User: The target is the protein-export chaperone SecB from Dysosmobacter.

Target sequence: MNMENNCILKLNHLLFDEITFNRVNFKSKNDLQVEFGFAFNKRENGEFVSSIRIIGTKKDEYNFVVRASGYFQISEAVEDSDILIQQNAIAIVFPYIRSQISLLTAQPEVDPVILPPMNIAQMVKESIENQHKTESSTTN

Starting nanobody: EVQLVESGGGLVQAGESLRLSCAASGSISSFDTLGWYRQPPGKQREGVAAIYYGYIRVYAESVKGRFAISKANAKNTVYLQMNSLRPEDTAVYYCKVTRDGVDYWGQGTQVTVSS

Predicted starting complex, target first:
Amino acid sequence: MNMENNCILKLNHLLFDEITFNRVNFKSKNDLQVEFGFAFNKRENGEFVSSIRIIGTKKDEYNFVVRASGYFQISEAVEDSDILIQQNAIAIVFPYIRSQISLLTAQPEVDPVILPPMNIAQMVKESIENQHKTESSTTN
Amino acid sequence: EVQLVESGGGLVQAGESLRLSCAASGSISSFDTLGWYRQPPGKQREGVAAIYYGYIRVYAESVKGRFAISKANAKNTVYLQMNSLRPEDTAVYYCKVTRDGVDYWGQGTQVTVSS
């Protein structure tokens, strides 16, 4: 638990934007494949939205998608890098989506999907390209 | 000691495909993370794609939908399928694996995409 990081961010809303589960056949021997996506959208007045989208596919058996968005407020002008804020916000959202996936797969004839405790901060860091250069050089 | 050897790089035209391979000297099922990183000319090394815990995939936003990471445990090999290549994908591509908090890196393979 990282108590120091929670003092800077206030979670105002948590929404599940997308929850789907599609069963296409009986239980299979194929391996589960999971893909994570992260998104960050700045808003005005110290607000931003941090989202996780998780796609799971078990070939010839099922697929699911869960997307959750956290709406955050930064209470002070923070001089730390944007990456630390993004890491902390995603770490707050992740347990909710992990729980939702467990519930979604708690069904007859489905092996439950319980995502392991994860270094979500490192995964976010590795998935985010140099944000400073991208923001200043985008030509739209 | 873990040895990683990348192969499959080269010069290609924009829009073409390449498949990179990373052969490991030990069992890849023993690693917590299998990944591909790249260093574009004059820039810092950046993450491209990774497999966590054998089944969780994460992609850089710039390569989503174009690149696919995979593995073959029986061959102790990690792959990166790169489709719809662009000049901005030009970089040295590195394989990385992680076990017990220790990172192991390959020597890299050059990918050059001309317009």

Advisor: Structures and outcomes here are computed rather than measured, with each replacement's effect inferred from a predicted interface.

User: For the first trial, what's the likely effect of Phe31Asp + Lys96Arg in the nanobody?

Advisor: A predicted gain in binding, so this variant becomes the incumbent. Binder position 31, in CDR1, has no consistent target contact either way. In CDR3, Arg96 keeps the salt bridge that lysine makes with target Glu126. Arginine's broader charged group may suit that carboxylate better, but neither replacement can be credited alone.

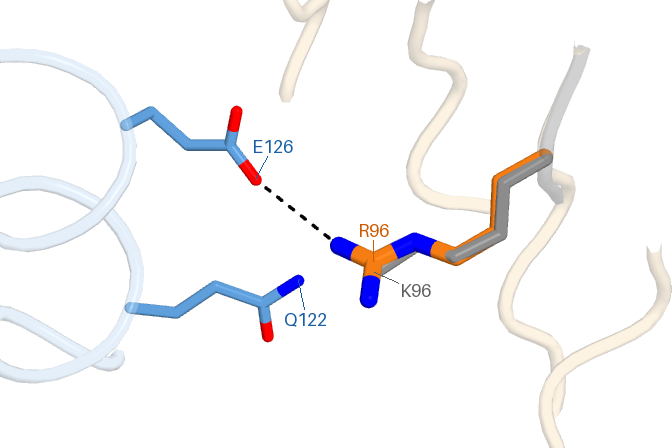
Lys96Arg near target Gln122 and Glu126, with the old binder laid onto the new pose, the old side chain gray, the new one orange and target residues blue. Here and below, any dashes link polar atoms that lie close in one sampled model; the text goes by what most predictions agree on, which may be fewer bonds.

User: Should Arg96Trp go into the affinity-maturation round?

Advisor: No; it is predicted to undermine binding. Tryptophan rests against target Glu126 but cannot form the salt bridge. Lysine and arginine both can, which suggests that positive charge matters here.

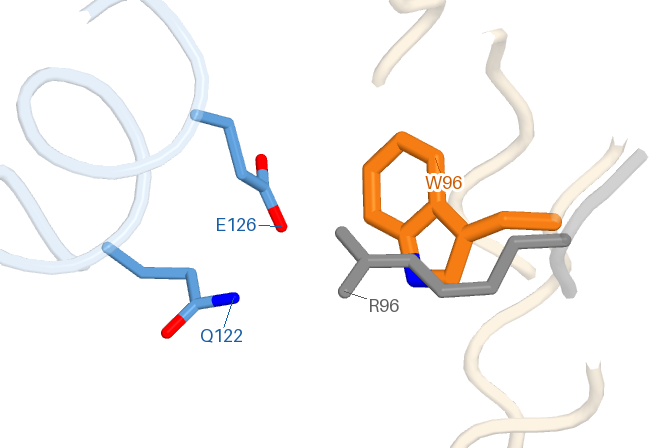
Arg96Trp beside target Gln122 and Glu126.

User: Would Val58Tyr + Tyr59Trp make a stronger or a weaker candidate?

Advisor: Far weaker, by prediction. In the incumbent's CDR2, Val58 lies against target Phe36 and Ser127, and Tyr59 against target Glu35. The variant cannot be placed reliably, so its contacts are unknown. Two larger rings may crowd this stretch.

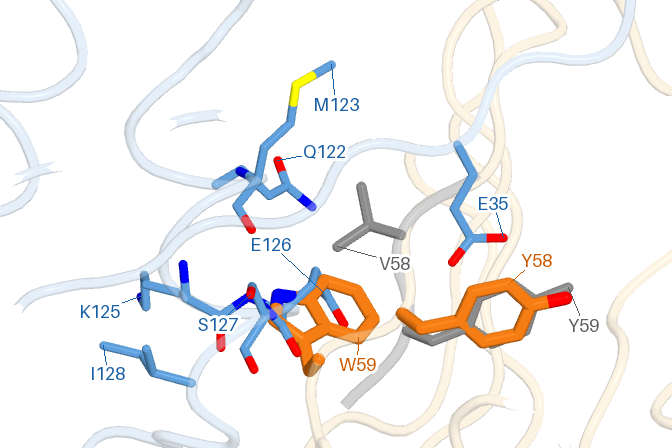
Val58Tyr + Tyr59Trp laid onto the incumbent's pose, with target residues including Glu35, Met123 and Ser127.

User: Up, down, or flat: binding after Tyr55His + Ile56Leu?

Advisor: Sharply down in the prediction. Binder Tyr55 touches target Leu32 and Val34 and shares a backbone hydrogen bond with the latter, while binder Ile56 meets target Val34, Phe36 and Pro116. No dependable arrangement emerges for the variant. This nonpolar patch may disfavor the more polar histidine, leucine's different branching, or both.

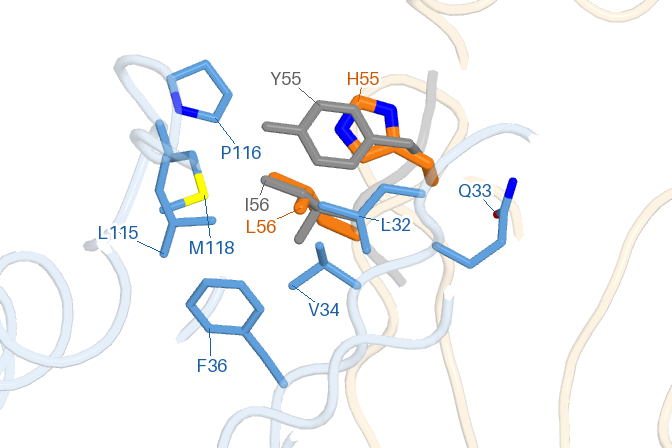
Tyr55His + Ile56Leu near target Leu32, Val34, Phe36 and Pro116.

User: Does the Tyr53Trp + Tyr59Arg variant hold on more tightly?

Advisor: Seemingly not; its modelled grip loosens greatly. The incumbent's Tyr53, in CDR2, covers target Pro116 and Met118 and hydrogen-bonds to the backbone of Pro117. Its Tyr59 lies against target Glu35, where arginine might look attractive. Yet the variant has no trustworthy placement, so nothing shows a salt bridge forming or tryptophan fitting.

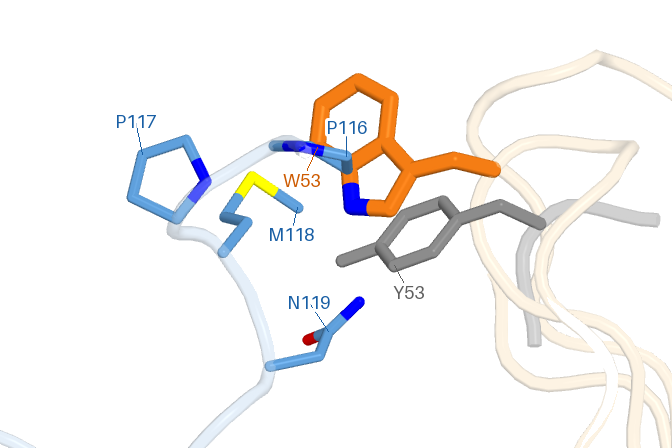
Tyr53Trp with target Pro116, Pro117, Met118 and Asn119.

User: Suppose Ile56Trp + Arg57His were present. Would this be a poorer binder?

Advisor: Yes, a much poorer one is predicted. Binder Ile56 sits among target Val34, Phe36 and Pro116. Binder Arg57 hydrogen-bonds to target Gln33 and pairs backbone to backbone with Val34 and Phe36, like a neighboring sheet strand. The variant's position is uncertain, but a bulky tryptophan could disturb that pairing, and histidine lacks arginine's reach.

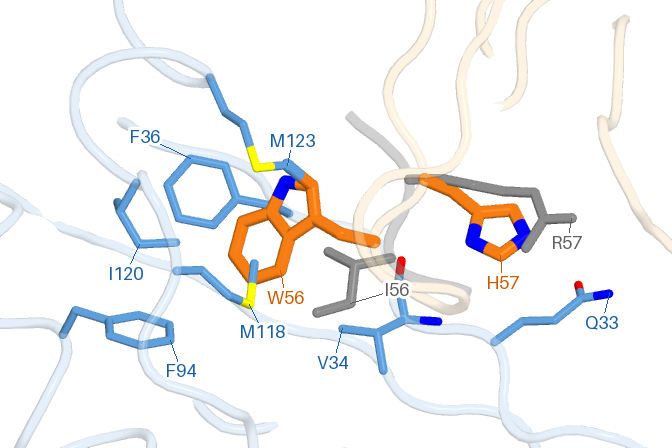
Ile56Trp + Arg57His near target Gln33, Val34, Phe36 and Met118.

User: What's the likely effect of Tyr53Leu + Val58Leu?

Advisor: A loss in predicted binding. Binder Leu53 still meets target Pro116 and Met118 but drops the hydrogen bond to Pro117. Binder Leu58 keeps target Phe36 and trades Ser127 for Phe38. The nanobody also shifts: its Gly47 backbone gains a hydrogen bond to target Asn130, while its Ile56 leaves target Val34. Simply supplying nonpolar side chains seems insufficient.

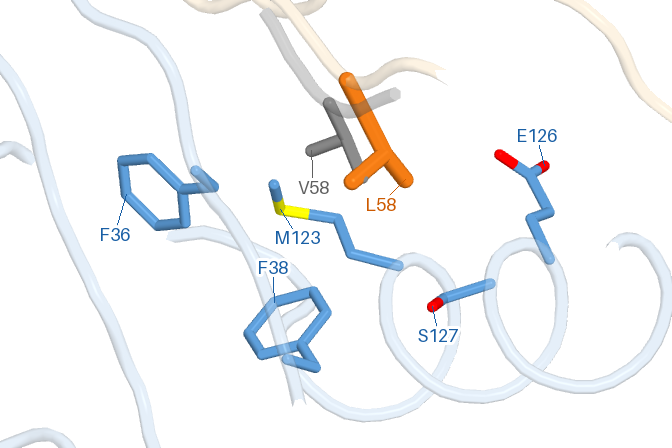
Val58Leu with target Phe36, Phe38 and Ser127.

User: Should Ile28Leu go into the affinity-maturation round?

Advisor: Optional; computed binding is about the same, and the incumbent stays. Neither side chain at this CDR1 position makes lasting contact with the target, which may explain the indifference.

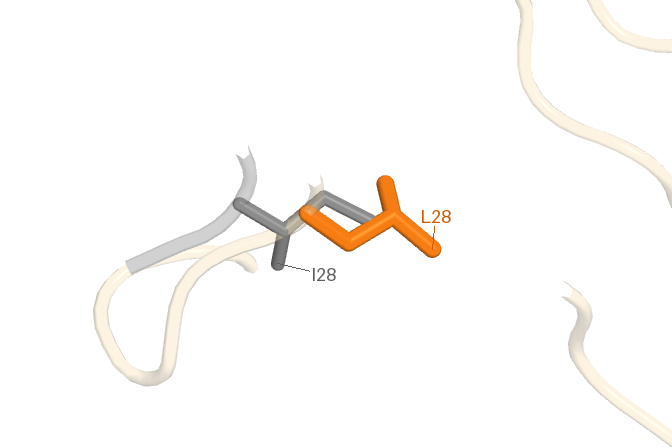
Ile28Leu, with no target residue close enough to be drawn.

User: Would Ile28Leu + Thr33Ile make a stronger or a weaker candidate?

Advisor: Stronger, the prediction says, and both replacements enter the incumbent. Neither CDR1 position steadily touches the target, before or after. Elsewhere, binder framework residues Gln44 and Glu46 gain hydrogen bonds with target Asn130, and binder Tyr52 gains contact with target Met118. Since Ile28Leu alone changes little, Thr33Ile probably drives the gain, at least alongside Leu28. Its effect appears indirect.

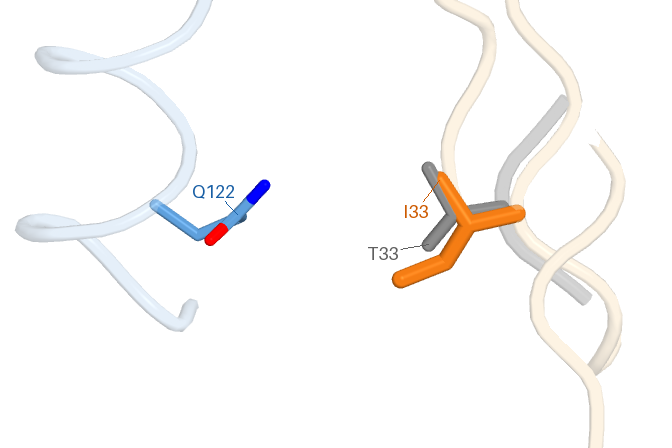
Thr33Ile with target Gln122.

User: Up, down, or flat: binding after Arg57Val + Tyr59Ile?

Advisor: Far down, as modelled. Binder Val57 preserves the backbone pairing with target Val34 and Phe36 but loses the hydrogen bond to Gln33. Binder Ile59 only grazes target Glu35 and Phe36. The framework also loses hydrogen bonds, from its Gln44 and Glu46 to target Asn130 and from its Ser62 to target Glu129. Backbone pairing alone apparently cannot sustain the fit.

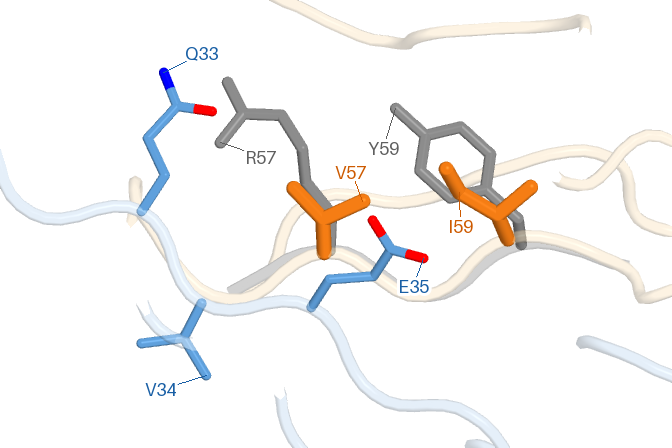
Arg57Val + Tyr59Ile along target Gln33, Val34 and Glu35.

User: Does the Arg57Ser + Tyr59Leu variant hold on more tightly?

Advisor: Seemingly not; its predicted grip is much looser. The binder gives up the arginine that reaches target Gln33 and the ring beside target Glu35, and no reliable complex results. Serine is polar but may be too short, and leucine lacks tyrosine's flat face.

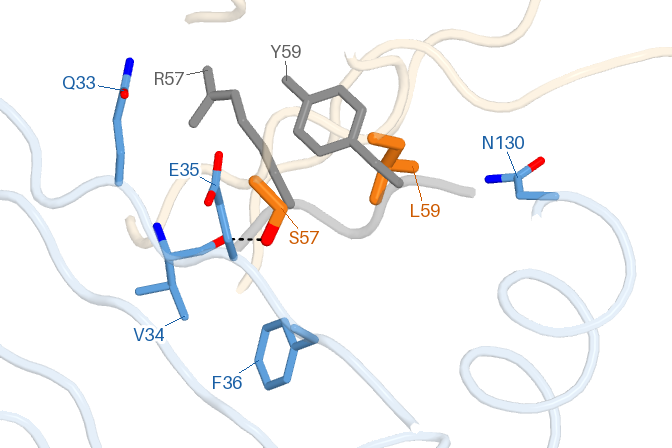
Arg57Ser + Tyr59Leu near target Gln33, Val34, Glu35 and Phe36.

User: Suppose Ala50Asn were present. Would this be a poorer binder?

Advisor: No, it is predicted to be a better one, and it becomes the incumbent. At this CDR2 position, alanine and asparagine alike only brush target Glu126. Binder Arg38 gains a salt bridge with target Glu129, while binder Tyr37, Tyr52 and Ile56 lose packing against target Glu126, Met118 and Pro116, respectively. The new charge pair may outweigh those losses, though the local contacts don't explain the gain.

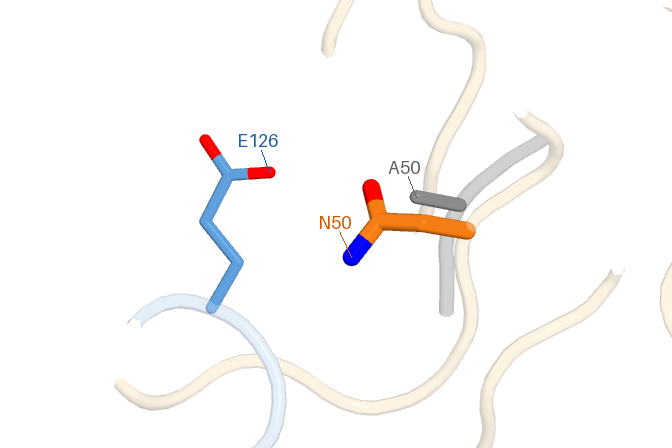
Ala50Asn beside target Glu126.

User: What's the likely effect of Tyr52Trp + Ile56Ala?

Advisor: A large loss in predicted binding. Binder Tyr52 leans on Met123 and hydrogen-bonds to Glu126 in the target's helix. Tryptophan touches both, plus target Gln122, but without that bond. Binder Ala56 retains target Phe36 and loses Val34 and Met118. Although binder Tyr37 gains a hydrogen bond to target Glu126 and binder Val58 meets target Ser127, the framework loses its salt bridge to target Glu129 and hydrogen bonds to Asn130. An underfilled nonpolar patch and lost polar links may both contribute.

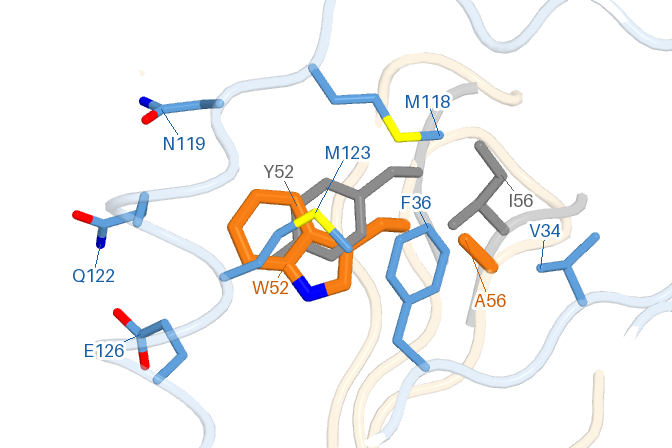
Tyr52Trp + Ile56Ala among target Val34, Phe36, Met118, Met123 and Glu126.

User: Should Tyr52Leu + Tyr55Ser go into the affinity-maturation round?

Advisor: No; it is expected to undermine binding severely. In the incumbent, Tyr52 engages target Met123 and Glu126, and Tyr55 engages target Val34. The variant's contacts cannot be read with confidence. Leucine has no hydroxyl to offer the glutamate and serine has little packing surface, so either could be costly.

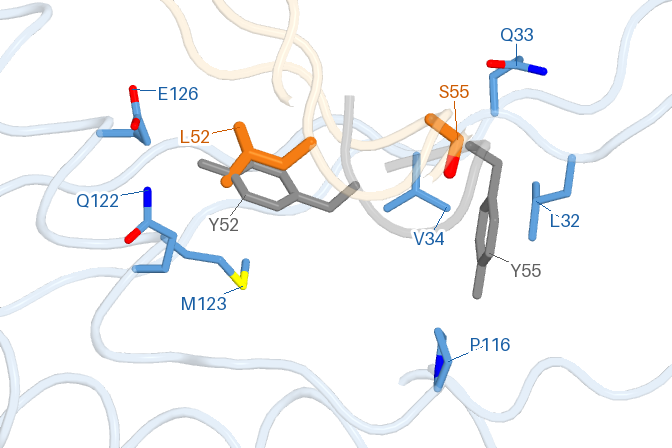
Tyr52Leu + Tyr55Ser near target Leu32, Val34, Met123 and Glu126.

User: Would Arg57Gly + Tyr59His make a stronger or a weaker candidate?

Advisor: Much weaker, according to the prediction. The binder side chains that meet target Gln33 and Glu35 change together again, and the complex is left poorly defined. Glycine may make the paired backbone too flexible, while histidine offers a smaller ring than tyrosine.

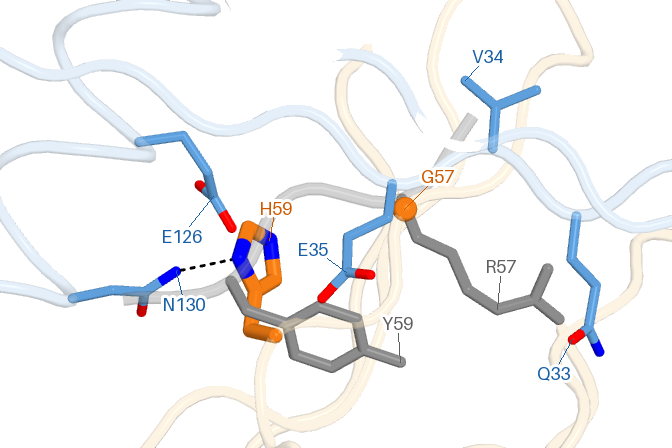
Arg57Gly + Tyr59His with target Gln33, Val34 and Glu35.

User: Up, down, or flat: binding after Tyr53Arg?

Advisor: Predicted binding is steeply down, so the incumbent stays. Binder Tyr53 rests on target Pro116 and Met118, whereas the arginine variant finds no convincing placement. This replacement comes alone, so the loss traces to position 53. A flexible, charged side chain probably suits that nonpolar surface poorly.

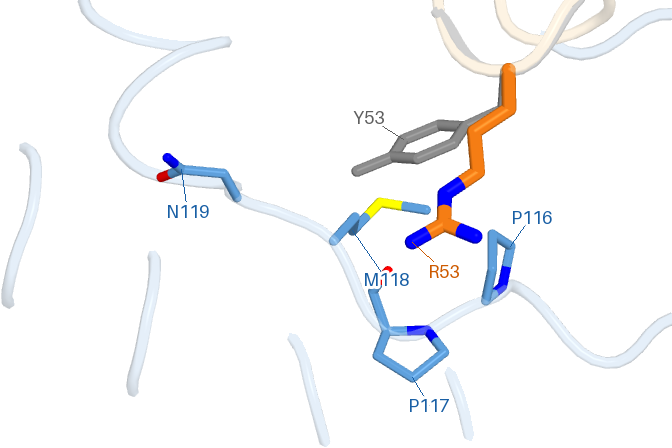
Tyr53Arg laid onto the incumbent's pose, with target Pro116, Pro117, Met118 and Asn119.

User: Which design comes out best overall?

Advisor: The one carrying Ile28Leu + Phe31Asp + Thr33Ile + Ala50Asn + Lys96Arg. It is predicted to bind far better than the starting nanobody, and its interface is modelled with confidence.

Final sequence: EVQLVESGGGLVQAGESLRLSCAASGSLSSDDILGWYRQPPGKQREGVANIYYGYIRVYAESVKGRFAISKANAKNTVYLQMNSLRPEDTAVYYCRVTRDGVDYWGQGTQVTVSS

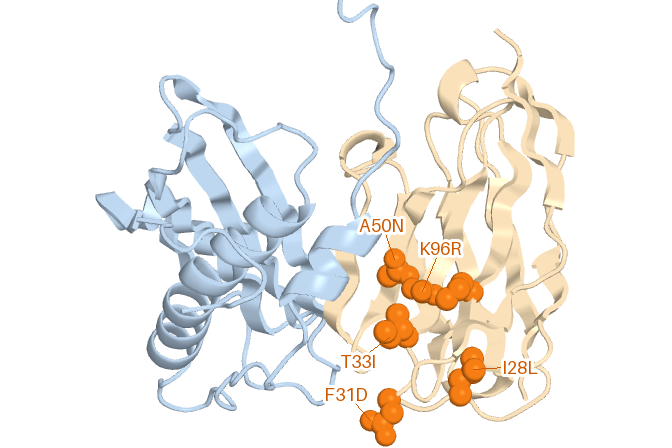
The whole final complex, with the target pale blue, the binder pale orange and side chains that differ from the start as orange spheres.

User: What does this target want from a binder?

Advisor: The predictions favor a CDR2 that pairs its backbone with the target strand at Val34 and Phe36, through binder Tyr55 and Arg57. Around that pairing, they favor branched nonpolar side chains at binder 56 and 58: isoleucine against target Val34, Phe36 and Met118, and valine against target Phe38. The binder's long, polar Arg57 reaches target Gln33. Its tyrosines supply broad faces, Tyr53 for target Pro116 and Met118, Tyr55 for target Val34, and Tyr59 for target Glu35.

On the target's helix, binder Tyr52 offers a ring to Met123 and a hydrogen bond to Glu126, which also favors a positive partner at binder 96. Beyond the helix, target Glu129 and Asn130 take polar framework partners, including binder Arg38, Gln44, Glu46 and Ser62.

The predictions disfavor removing the charge at binder 96, putting arginine at 53, or remodelling 52, 53 and 55 to 59, even with similar side chains. Most of those replacements come in pairs, so individual blame is uncertain. The predicted gains come from variants that preserve this core and its neighboring salt bridge while changing positions with little direct contact, such as binder 33 and 50.